Stepwise changes to a minibinder against a Headcase N-terminal domain-containing protein

The target was the Headcase N-terminal domain-containing protein of Steinernema carpocapsae.

Target sequence: MGNRSRKSSARVSESSDEAKRVEGCAIPFLKGGCRVGSPPSEGLPMVCTSEKCEFKDQPVHACCLEALEDALVKELEHIGPGRCWTATQRRDNIWHRRGLPLIQRLCRCPCKHGLRLLDVNFMEDEQRRAQAAVVETEEPHQR

Starting binder sequence: QLRRDYREFVRLIRELSRFLPGLARYIENFTLEDLEEDEENAYELMQAFVDFFENFFGEDYNEEHYGISSSSRGEIRRLLRRLRRILERLRRQ

The two are predicted to dock like this:
Amino acid sequence: MGNRSRKSSARVSESSDEAKRVEGCAIPFLKGGCRVGSPPSEGLPMVCTSEKCEFKDQPVHACCLEALEDALVKELEHIGPGRCWTATQRRDNIWHRRGLPLIQRLCRCPCKHGLRLLDVNFMEDEQRRAQAAVVETEEPHQR
Amino acid sequence: QLRRDYREFVRLIRELSRFLPGLARYIENFTLEDLEEDEENAYELMQAFVDFFENFFGEDYNEEHYGISSSSRGEIRRLLRRLRRILERLRRQ
Repeated sequence: MGNRSRKSSARVSESSDEAKRVEGCAIPFLKGGCRVGSPPSEGLPMVCTSEKCEFKDQPVHACCLEALEDALVKELEHIGPGRCWTATQRRDNIWHRRGLPLIQRLCRCPCKHGLRLLDVNFMEDEQRRAQAAVVETEEPHQR
Repeated sequence: QLRRDYREFVRLIRELSRFLPGLARYIENFTLEDLEEDEENAYELMQAFVDFFENFFGEDYNEEHYGISSSSRGEIRRLLRRLRRILERLRRQ
């Protein structure tokens, strides 16, 4: 019977195995970690500032990245210049010079050796491909 | 003067970035314009940069994680002290 596996008050989930290993993708900051719980087979790249990172070639789930960025935008609502930005500006600044210094402490990689950040080189290349494909949305006013 | 201090601050940030190659890409476009376009919040952004580098060059981020030689620590401390002096001067103004 699974009922006696633990009293939730004891939080046997503090077992060293769960504290030392990441279940799912190596998404930083989110309480509970990966929202999917399984290794990502596809997704968006993130990088770690440490050369020792065990997750350096692993993508993160798109939904986890979205959740991370939503959480960081919320943090920026109360931090320095971020208080004066729109939600769109906050999101645009997270991984760049105006925003990253404000929220960098939240981006500690689960490897515990550095920061885990969006791969901005990859994202720039994706933007170029999208522009070269001449994909025009019918909703420019919804930006 | 204020603009001269902003220019020196930006220069020091670039020098410190050389010691953090994995992060330089994210902040390399930091310029004088970032401080001048939002002077109301410029001081807090400058504080965030100093905290950013102090966090990285503190005991939590040693040379093993970022390849920082012990010979570079003296130069890094000098650069950080110069950043702090600029912040202090601007706070009094």

Every structure and binding outcome described here was predicted by computation, and none was measured.

The first mutant, p.Glu44Lys/p.His65Glu, ranked far lower than the starting design. Binder Glu44 had rested against target Gly80 and formed a salt bridge with target Arg83, while binder His65 had packed against and hydrogen-bonded to target His113. The mutant could not be placed reliably on the target. Lysine would bring a positive charge close to Arg83, a plausible source of repulsion, but its effect could not be separated from that of the change at position 65.

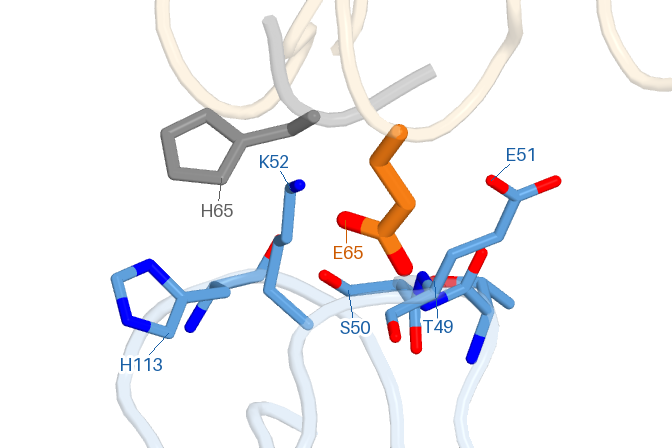
The p.His65Glu change, overlaid on the earlier pose near target Thr49, Glu51, Lys52 and His113, with the old side chain gray, the new one orange and target residues blue. Only one of the repeated predictions is pictured each time, with dashes for its possible hydrogen bonds; the text counts only contacts that most of the models share.

The mutant p.Tyr26Ile/p.Phe49Glu/p.Phe56His was a much poorer predicted binder. In the binder's second helix, Tyr26 had lain against target Trp95, Leu100, Leu117 and Val120 and hydrogen-bonded to the backbone of Leu118. In its fourth helix, Phe49 had covered target Arg97 and Pro101, and Phe56 had met target Leu115. No dependable binding mode emerged, perhaps because smaller, charged or more polar side chains suited this largely hydrophobic surface poorly.

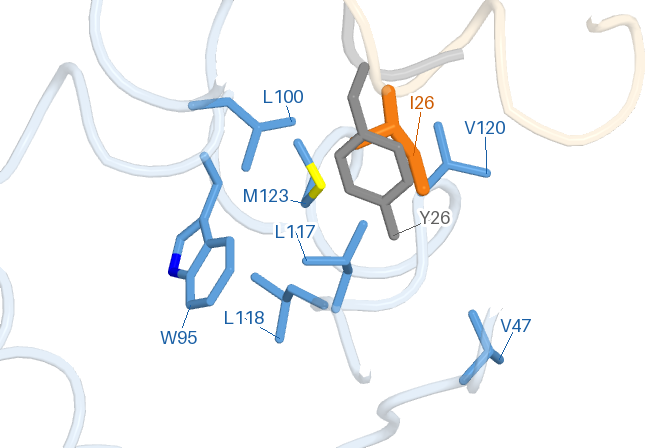
The p.Tyr26Ile change among target Trp95, Leu100, Leu117, Leu118 and Val120.

The combination p.Tyr26Phe/p.Phe30Leu/p.Tyr61Phe was predicted to destabilize the complex strongly. Binder Phe26 still met target Leu100 and Leu117 but lost the tyrosine's other contacts, including the hydrogen bond to Leu118. Binder Leu30 only grazed target Arg97, where phenylalanine had packed, and binder Phe61 lost the hydrogen bond to target Arg108. Binder Arg25, Asn29 and His65 also shed contacts. Changes that looked conservative thus appeared, together, to loosen much of the interface.

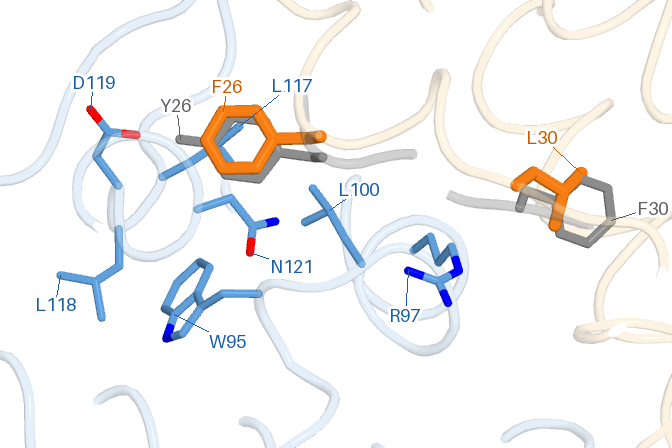
The p.Tyr26Phe/p.Phe30Leu changes beside target Trp95, Arg97, Leu100, Leu117 and Leu118.

The mutant p.Asn41Asp/p.Phe52Leu ranked higher than the starting design and became the current lead, so both changes were carried forward. Binder Asp41 lay against target Pro81 as asparagine had, now offering a negative charge near target Arg83. Binder Leu52 kept contact with target Gln104 but not Pro101. Elsewhere, binder Asp34 gained packing against target Arg98, while binder Arg25 lost its salt bridge to target Glu124 and binder Asn29 released target Arg97. Better charge matching or an easier fit for leucine may have helped, but these mixed contacts did not settle the cause.

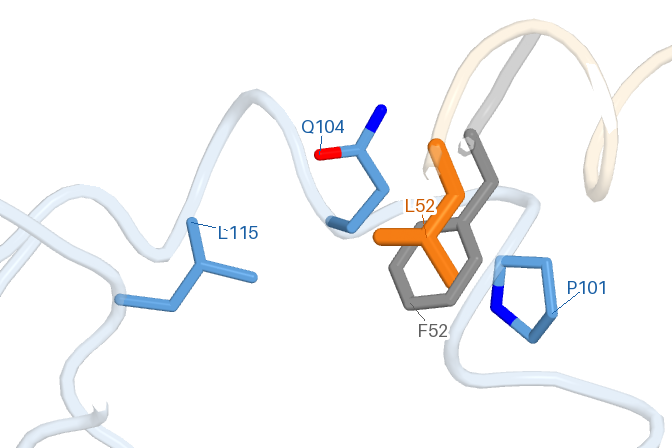
The p.Phe52Leu change beside target Pro101, Gln104 and Leu115.

Against the current lead, p.Leu45Gln/p.Phe56Leu ranked far lower. Binder Leu45 had packed against target Arg98 and Leu102, whereas glutamine made a hydrogen bond to the Arg98 backbone instead. Binder Leu56 retained target Leu115 but no longer reached Thr49. New contacts, including a hydrogen bond from binder Asp51 to target Gln104, apparently could not repay the lost packing along the fourth helix.

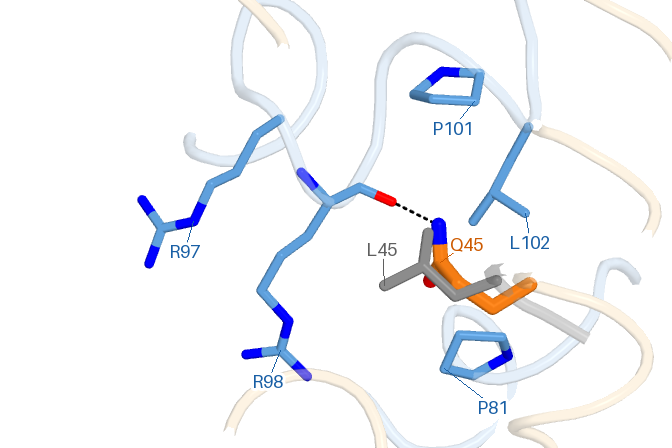
The p.Leu45Gln change near target Arg98, Pro101 and Leu102.

Introducing p.Leu52Phe/p.Glu64Arg gave a much poorer predicted binder. The restored binder Phe52 touched target Pro101 as well as Gln104, and binder Arg64, like the glutamate before it, only brushed target Lys52. The contacts did not explain so large a drop. A positive charge near that lysine may have been unfavorable, or leucine may have fitted position 52 better.

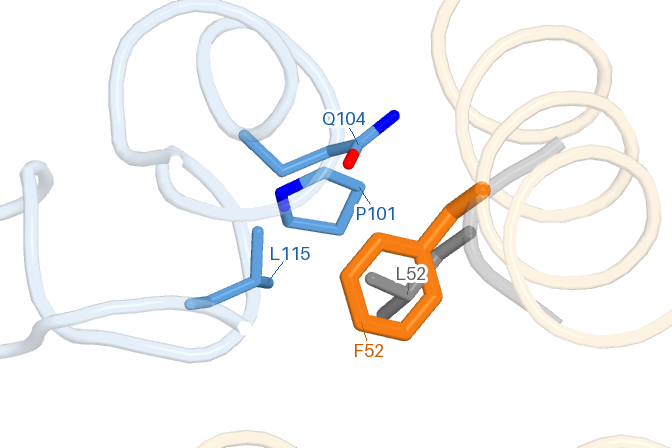
The p.Leu52Phe change beside target Pro101, Gln104 and Leu115.

The pair p.Glu44Thr/p.Leu52His was predicted to destabilize the complex greatly, and no reliable arrangement of the chains was found. Threonine could not reproduce the salt bridge from binder Glu44 to target Arg83, and histidine put a polar ring where binder Leu52 had met target Gln104. Either change could have been responsible.

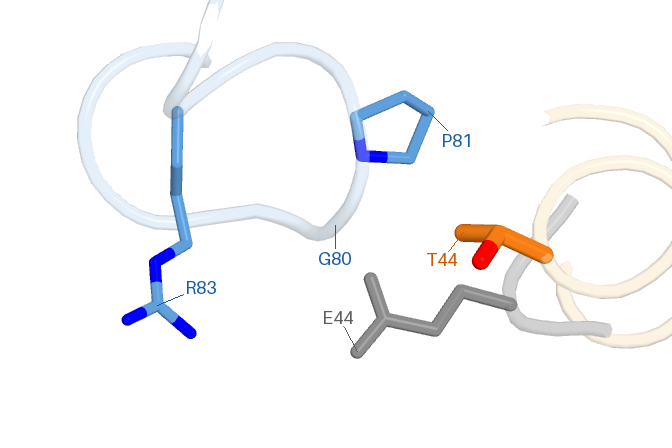
The p.Glu44Thr change near target Gly80, Pro81 and Arg83.

The mutant p.Asp34Leu/p.Glu64Asp ranked far lower than the current lead. Binder Asp34, in the third helix, had lain against target Arg97 and Arg98 and formed a salt bridge with Arg97, whereas binder Glu64 had been only marginally in contact with target Lys52. The mutant's position on the target was uncertain. Removing an acid beside neighboring arginines seemed the likelier cause, although it was not tested alone.

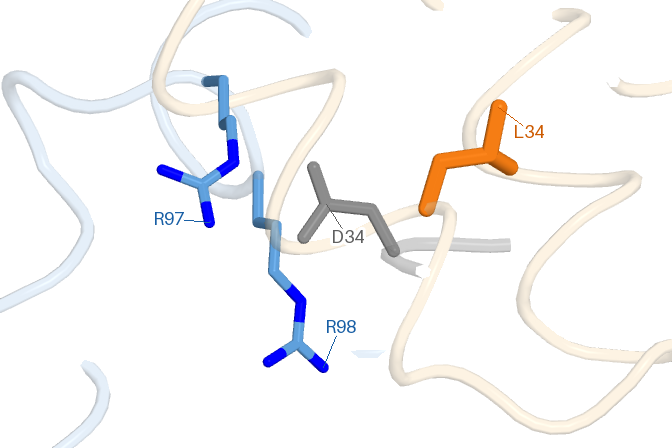
The p.Asp34Leu change, overlaid on the earlier pose beside target Arg97 and Arg98.

With p.Phe30Gln/p.Asp41Trp, the design was a far poorer predicted binder. The ring of binder Phe30 had rested on target Arg97, and binder Asp41 on target Pro81. No trustworthy complex was obtained. Glutamine may have deprived the arginine of a broad surface to lie against, while tryptophan added bulk and removed a negative charge near target Arg83.

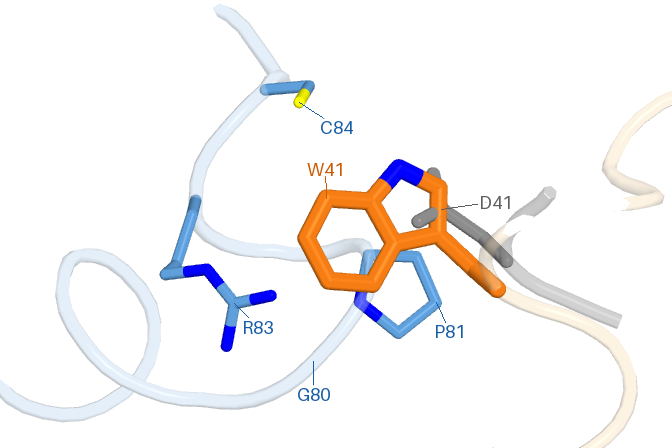
The p.Asp41Trp change, overlaid on the earlier pose near target Gly80, Pro81, Arg83 and Cys84.

The mutant p.His65Trp/p.Tyr66Ser ranked about level with the current lead, which was retained. Binder His65 had engaged target Glu51, Lys52 and His113, and binder Tyr66 had hydrogen-bonded to the His113 backbone. Neither replacement kept a persistent contact. However, binder Tyr61 gained packing and a hydrogen bond with target Arg108, and the backbone of binder Asn29 bonded to target Arg97. These gains may have offset the losses, or this part of the binder's loop may have contributed little.

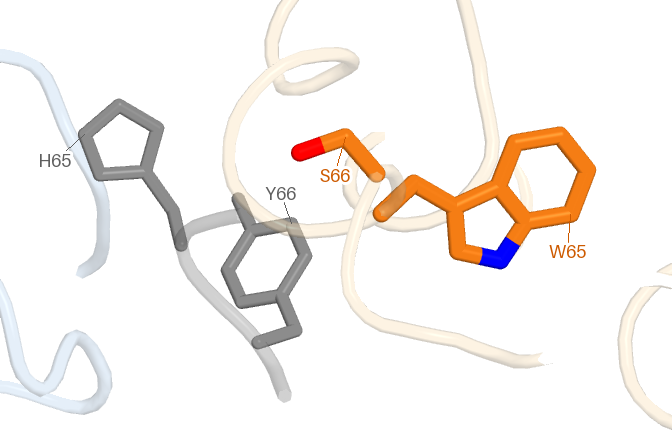
The p.His65Trp/p.Tyr66Ser changes, with the old binder overlaid on the new pose and no target residue near enough to draw.

The combination p.Asp41Asn/p.Leu52Lys ranked much lower. Binder Asp41 and Leu52 had contacted target Pro81 and Gln104, respectively, but the mutant had no well-defined binding mode. Since asparagine at position 41 had been compatible with a defined interface in the starting design, suspicion fell on the lysine, which brought a positive charge to a packing site near target Arg105. Loss of the acid may have added to the effect.

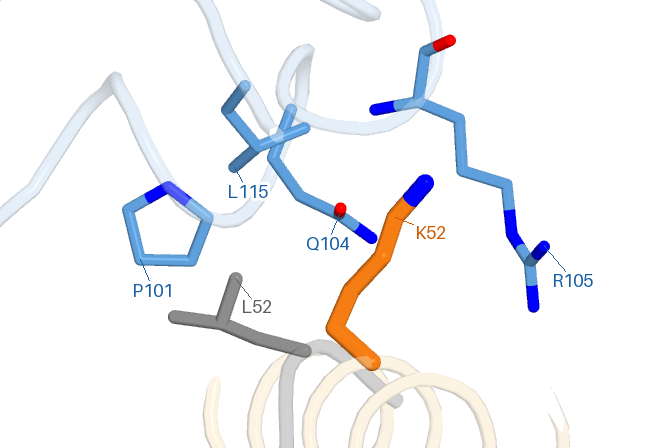
The p.Leu52Lys change, overlaid on the earlier pose near target Pro101, Gln104, Arg105 and Leu115.

The mutant p.Glu44Ser/p.His65Arg left the predicted stability of the complex essentially unchanged and was not adopted. Binder Ser44 gave up the salt bridge to target Arg83 and only skimmed Gly80 and Leu102. Of the histidine's contacts, binder Arg65 kept just the packing against target His113. The salt bridge therefore appeared dispensable here, which suggested that its loss alone did not account for the earlier results with lysine or threonine at position 44.

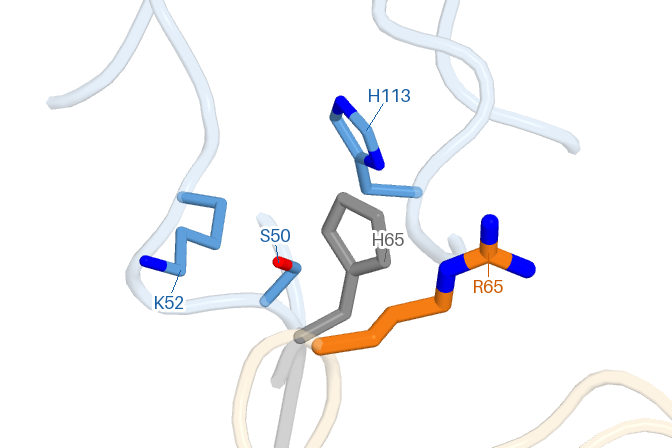
The p.His65Arg change near target Ser50, Lys52 and His113.

The pair p.Tyr26Asn/p.Phe49Ile produced a much poorer predicted binder. Binder Asn26 preserved the main-chain hydrogen bond with target Arg97 and the contact with Leu100, and added a bond to the Trp95 backbone, but it no longer reached target Leu117, Leu118 or Val120. Binder Ile49 met target Pro101, as phenylalanine had. The lost contacts pointed toward position 26, although a cost from the smaller side chain at position 49 could not be excluded.

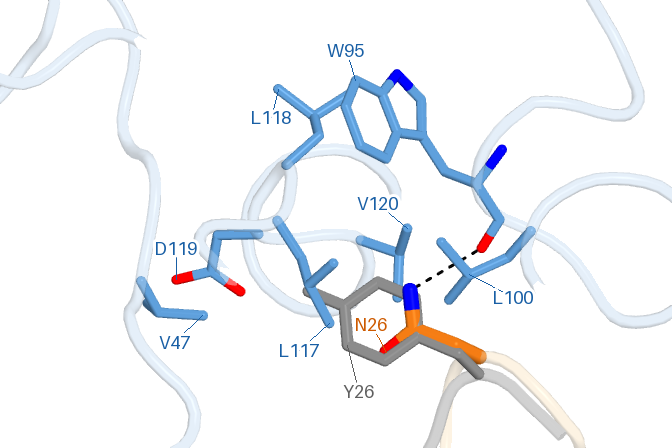
The p.Tyr26Asn change among target Trp95, Leu100, Leu117, Leu118 and Val120.

The mutant p.Gly22Arg/p.Phe49Tyr/p.His65Asn was predicted to stabilize the complex and became the current lead, with all three changes kept. Binder Gly22 had scarcely reached target Thr49. Arginine in its place packed against target Thr49 and Glu51, formed a salt bridge with Glu51 and hydrogen-bonded to the backbones of Cys48 and Ser50. Binder Tyr49 stayed on target Pro101 and added a hydrogen bond to the Arg97 backbone, a role open to its hydroxyl group.

Binder Asn65 retained the main-chain bond with target Glu51 and the packing against His113, but lost the hydrogen bond to His113 and the contact with Lys52. Elsewhere, binder Tyr66 settled against target Thr49 and Ser50, binder Asn29 regained its backbone bond to target Arg97, and binder Glu37 lost its salt bridge to target Arg98. Adding polar bonds while preserving the central packing plausibly explained the gain, though no single change could be credited.

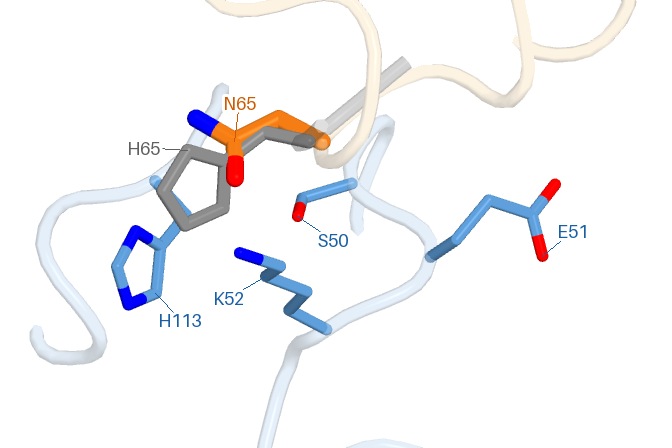
The p.His65Asn change near target Ser50, Glu51, Lys52 and His113.

Compared with this lead, p.Asn55Glu/p.Arg77Glu ranked about the same and was set aside. Binder Asn55 had made only glancing contact with target Gln104 and Arg108, whereas glutamate formed a salt bridge with Arg108. Binder position 77, in the fifth helix, had no lasting contact in either form. Binder Tyr26 also gained contacts with target Val120 and Met123. The new ion pair may have done little more than repay the cost of removing water from its charges.

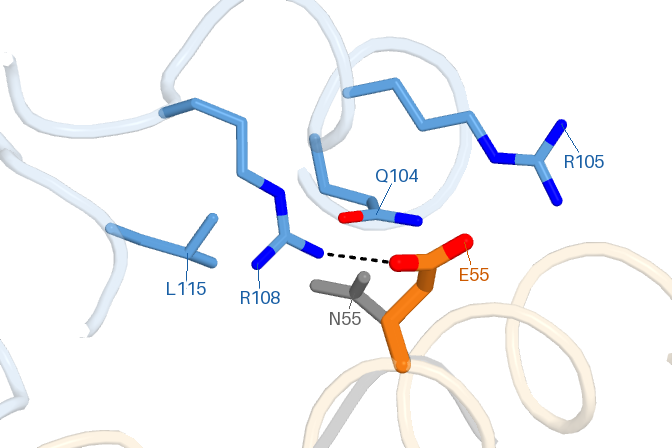
The p.Asn55Glu change near target Gln104, Arg105, Arg108 and Leu115.

The mutant p.Ile27Val/p.Asp51Glu/p.Tyr61Phe was a comparable predicted binder, and the current lead stood. Binder position 27 only grazed target Arg97 with either side chain. The longer acid at binder position 51 brushed target Arg105 as well as Gln104 but formed no salt bridge, and neither ring at position 61 held onto the target. All three sites appeared peripheral.

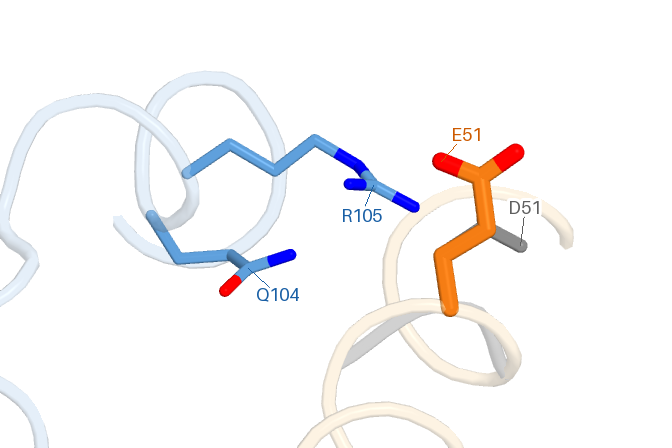
The binder's p.Asp51Glu change beside target Gln104 and Arg105.

The pair p.Ile27Val/p.Tyr61Phe made no appreciable difference to the ranking and was not kept. Binder Val27 remained at the fringe of target Arg97 and binder Phe61 had no regular partner, while binder Tyr66 lost its packing against target Thr49. Comparison with the preceding mutant indicated that p.Asp51Glu had itself been roughly neutral. The Tyr61 hydroxyl seemed unnecessary in this lead, where it lacked its original bond to target Arg108.

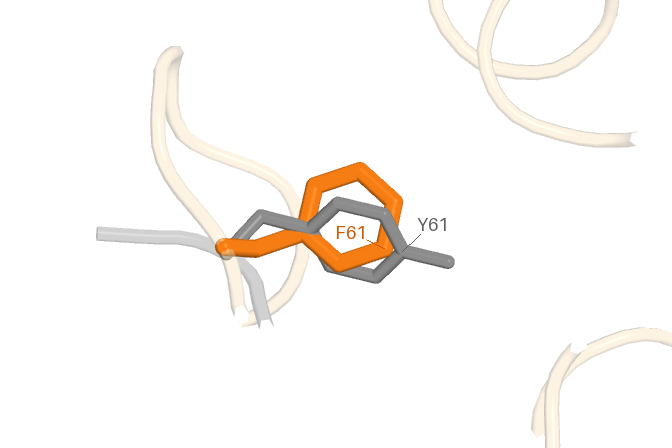
The p.Tyr61Phe change, with no target residue near enough to draw.

The best design overall carried p.Gly22Arg/p.Asn41Asp/p.Phe49Tyr/p.Phe52Leu/p.His65Asn. It ranked far higher than the starting design, and its interface was predicted with confidence.

Final binder sequence: QLRRDYREFVRLIRELSRFLPRLARYIENFTLEDLEEDEEDAYELMQAYVDLFENFFGEDYNEENYGISSSSRGEIRRLLRRLRRILERLRRQ

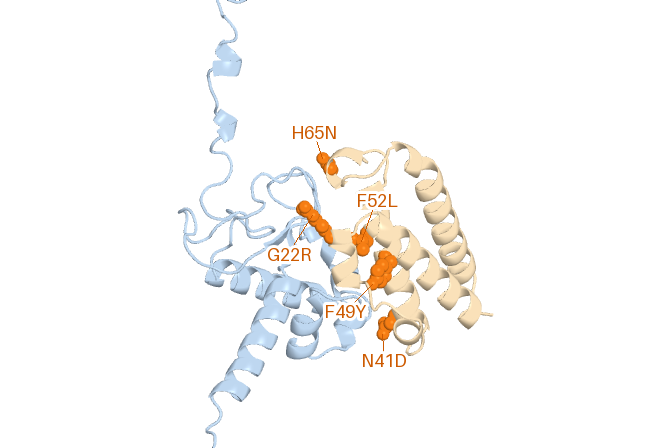
The whole final complex, with the target pale blue, the binder pale orange and side chains that differ from the start shown as orange spheres.

Taken together, the predictions favored a binder with a hydrophobic center reinforced by hydrogen bonds to the target backbone, although individual preferences were inferred from combined changes. Binder Tyr26 covered target Trp95, Leu100, Leu117 and Val120 while bonding to Leu118, and every mutant that replaced it ranked far lower. Binder Leu45, Ala48, Tyr49 and Leu52 gathered around target Pro101, with binder Phe56 reaching target Thr49 and Leu115 and binder Phe30 supporting target Arg97.

Around that center, the predictions favored complementary charges. In the final model, binder Asp34 paired with target Arg97, binder Asp41 and Glu44 with target Arg83, binder Glu64 with target Lys52, and binder Arg22 with target Glu51. Binder positions 27, 51, 55, 61, 65, 66 and 77 tolerated some variation, and position 44 accepted serine. The combinations to avoid were those that replaced Tyr26, made positions 30, 45 or 56 smaller or more polar, put a charged or polar side chain at 52 or an acid at 49, removed the acid at 34 or 41, or reversed the charge at 44 or 64.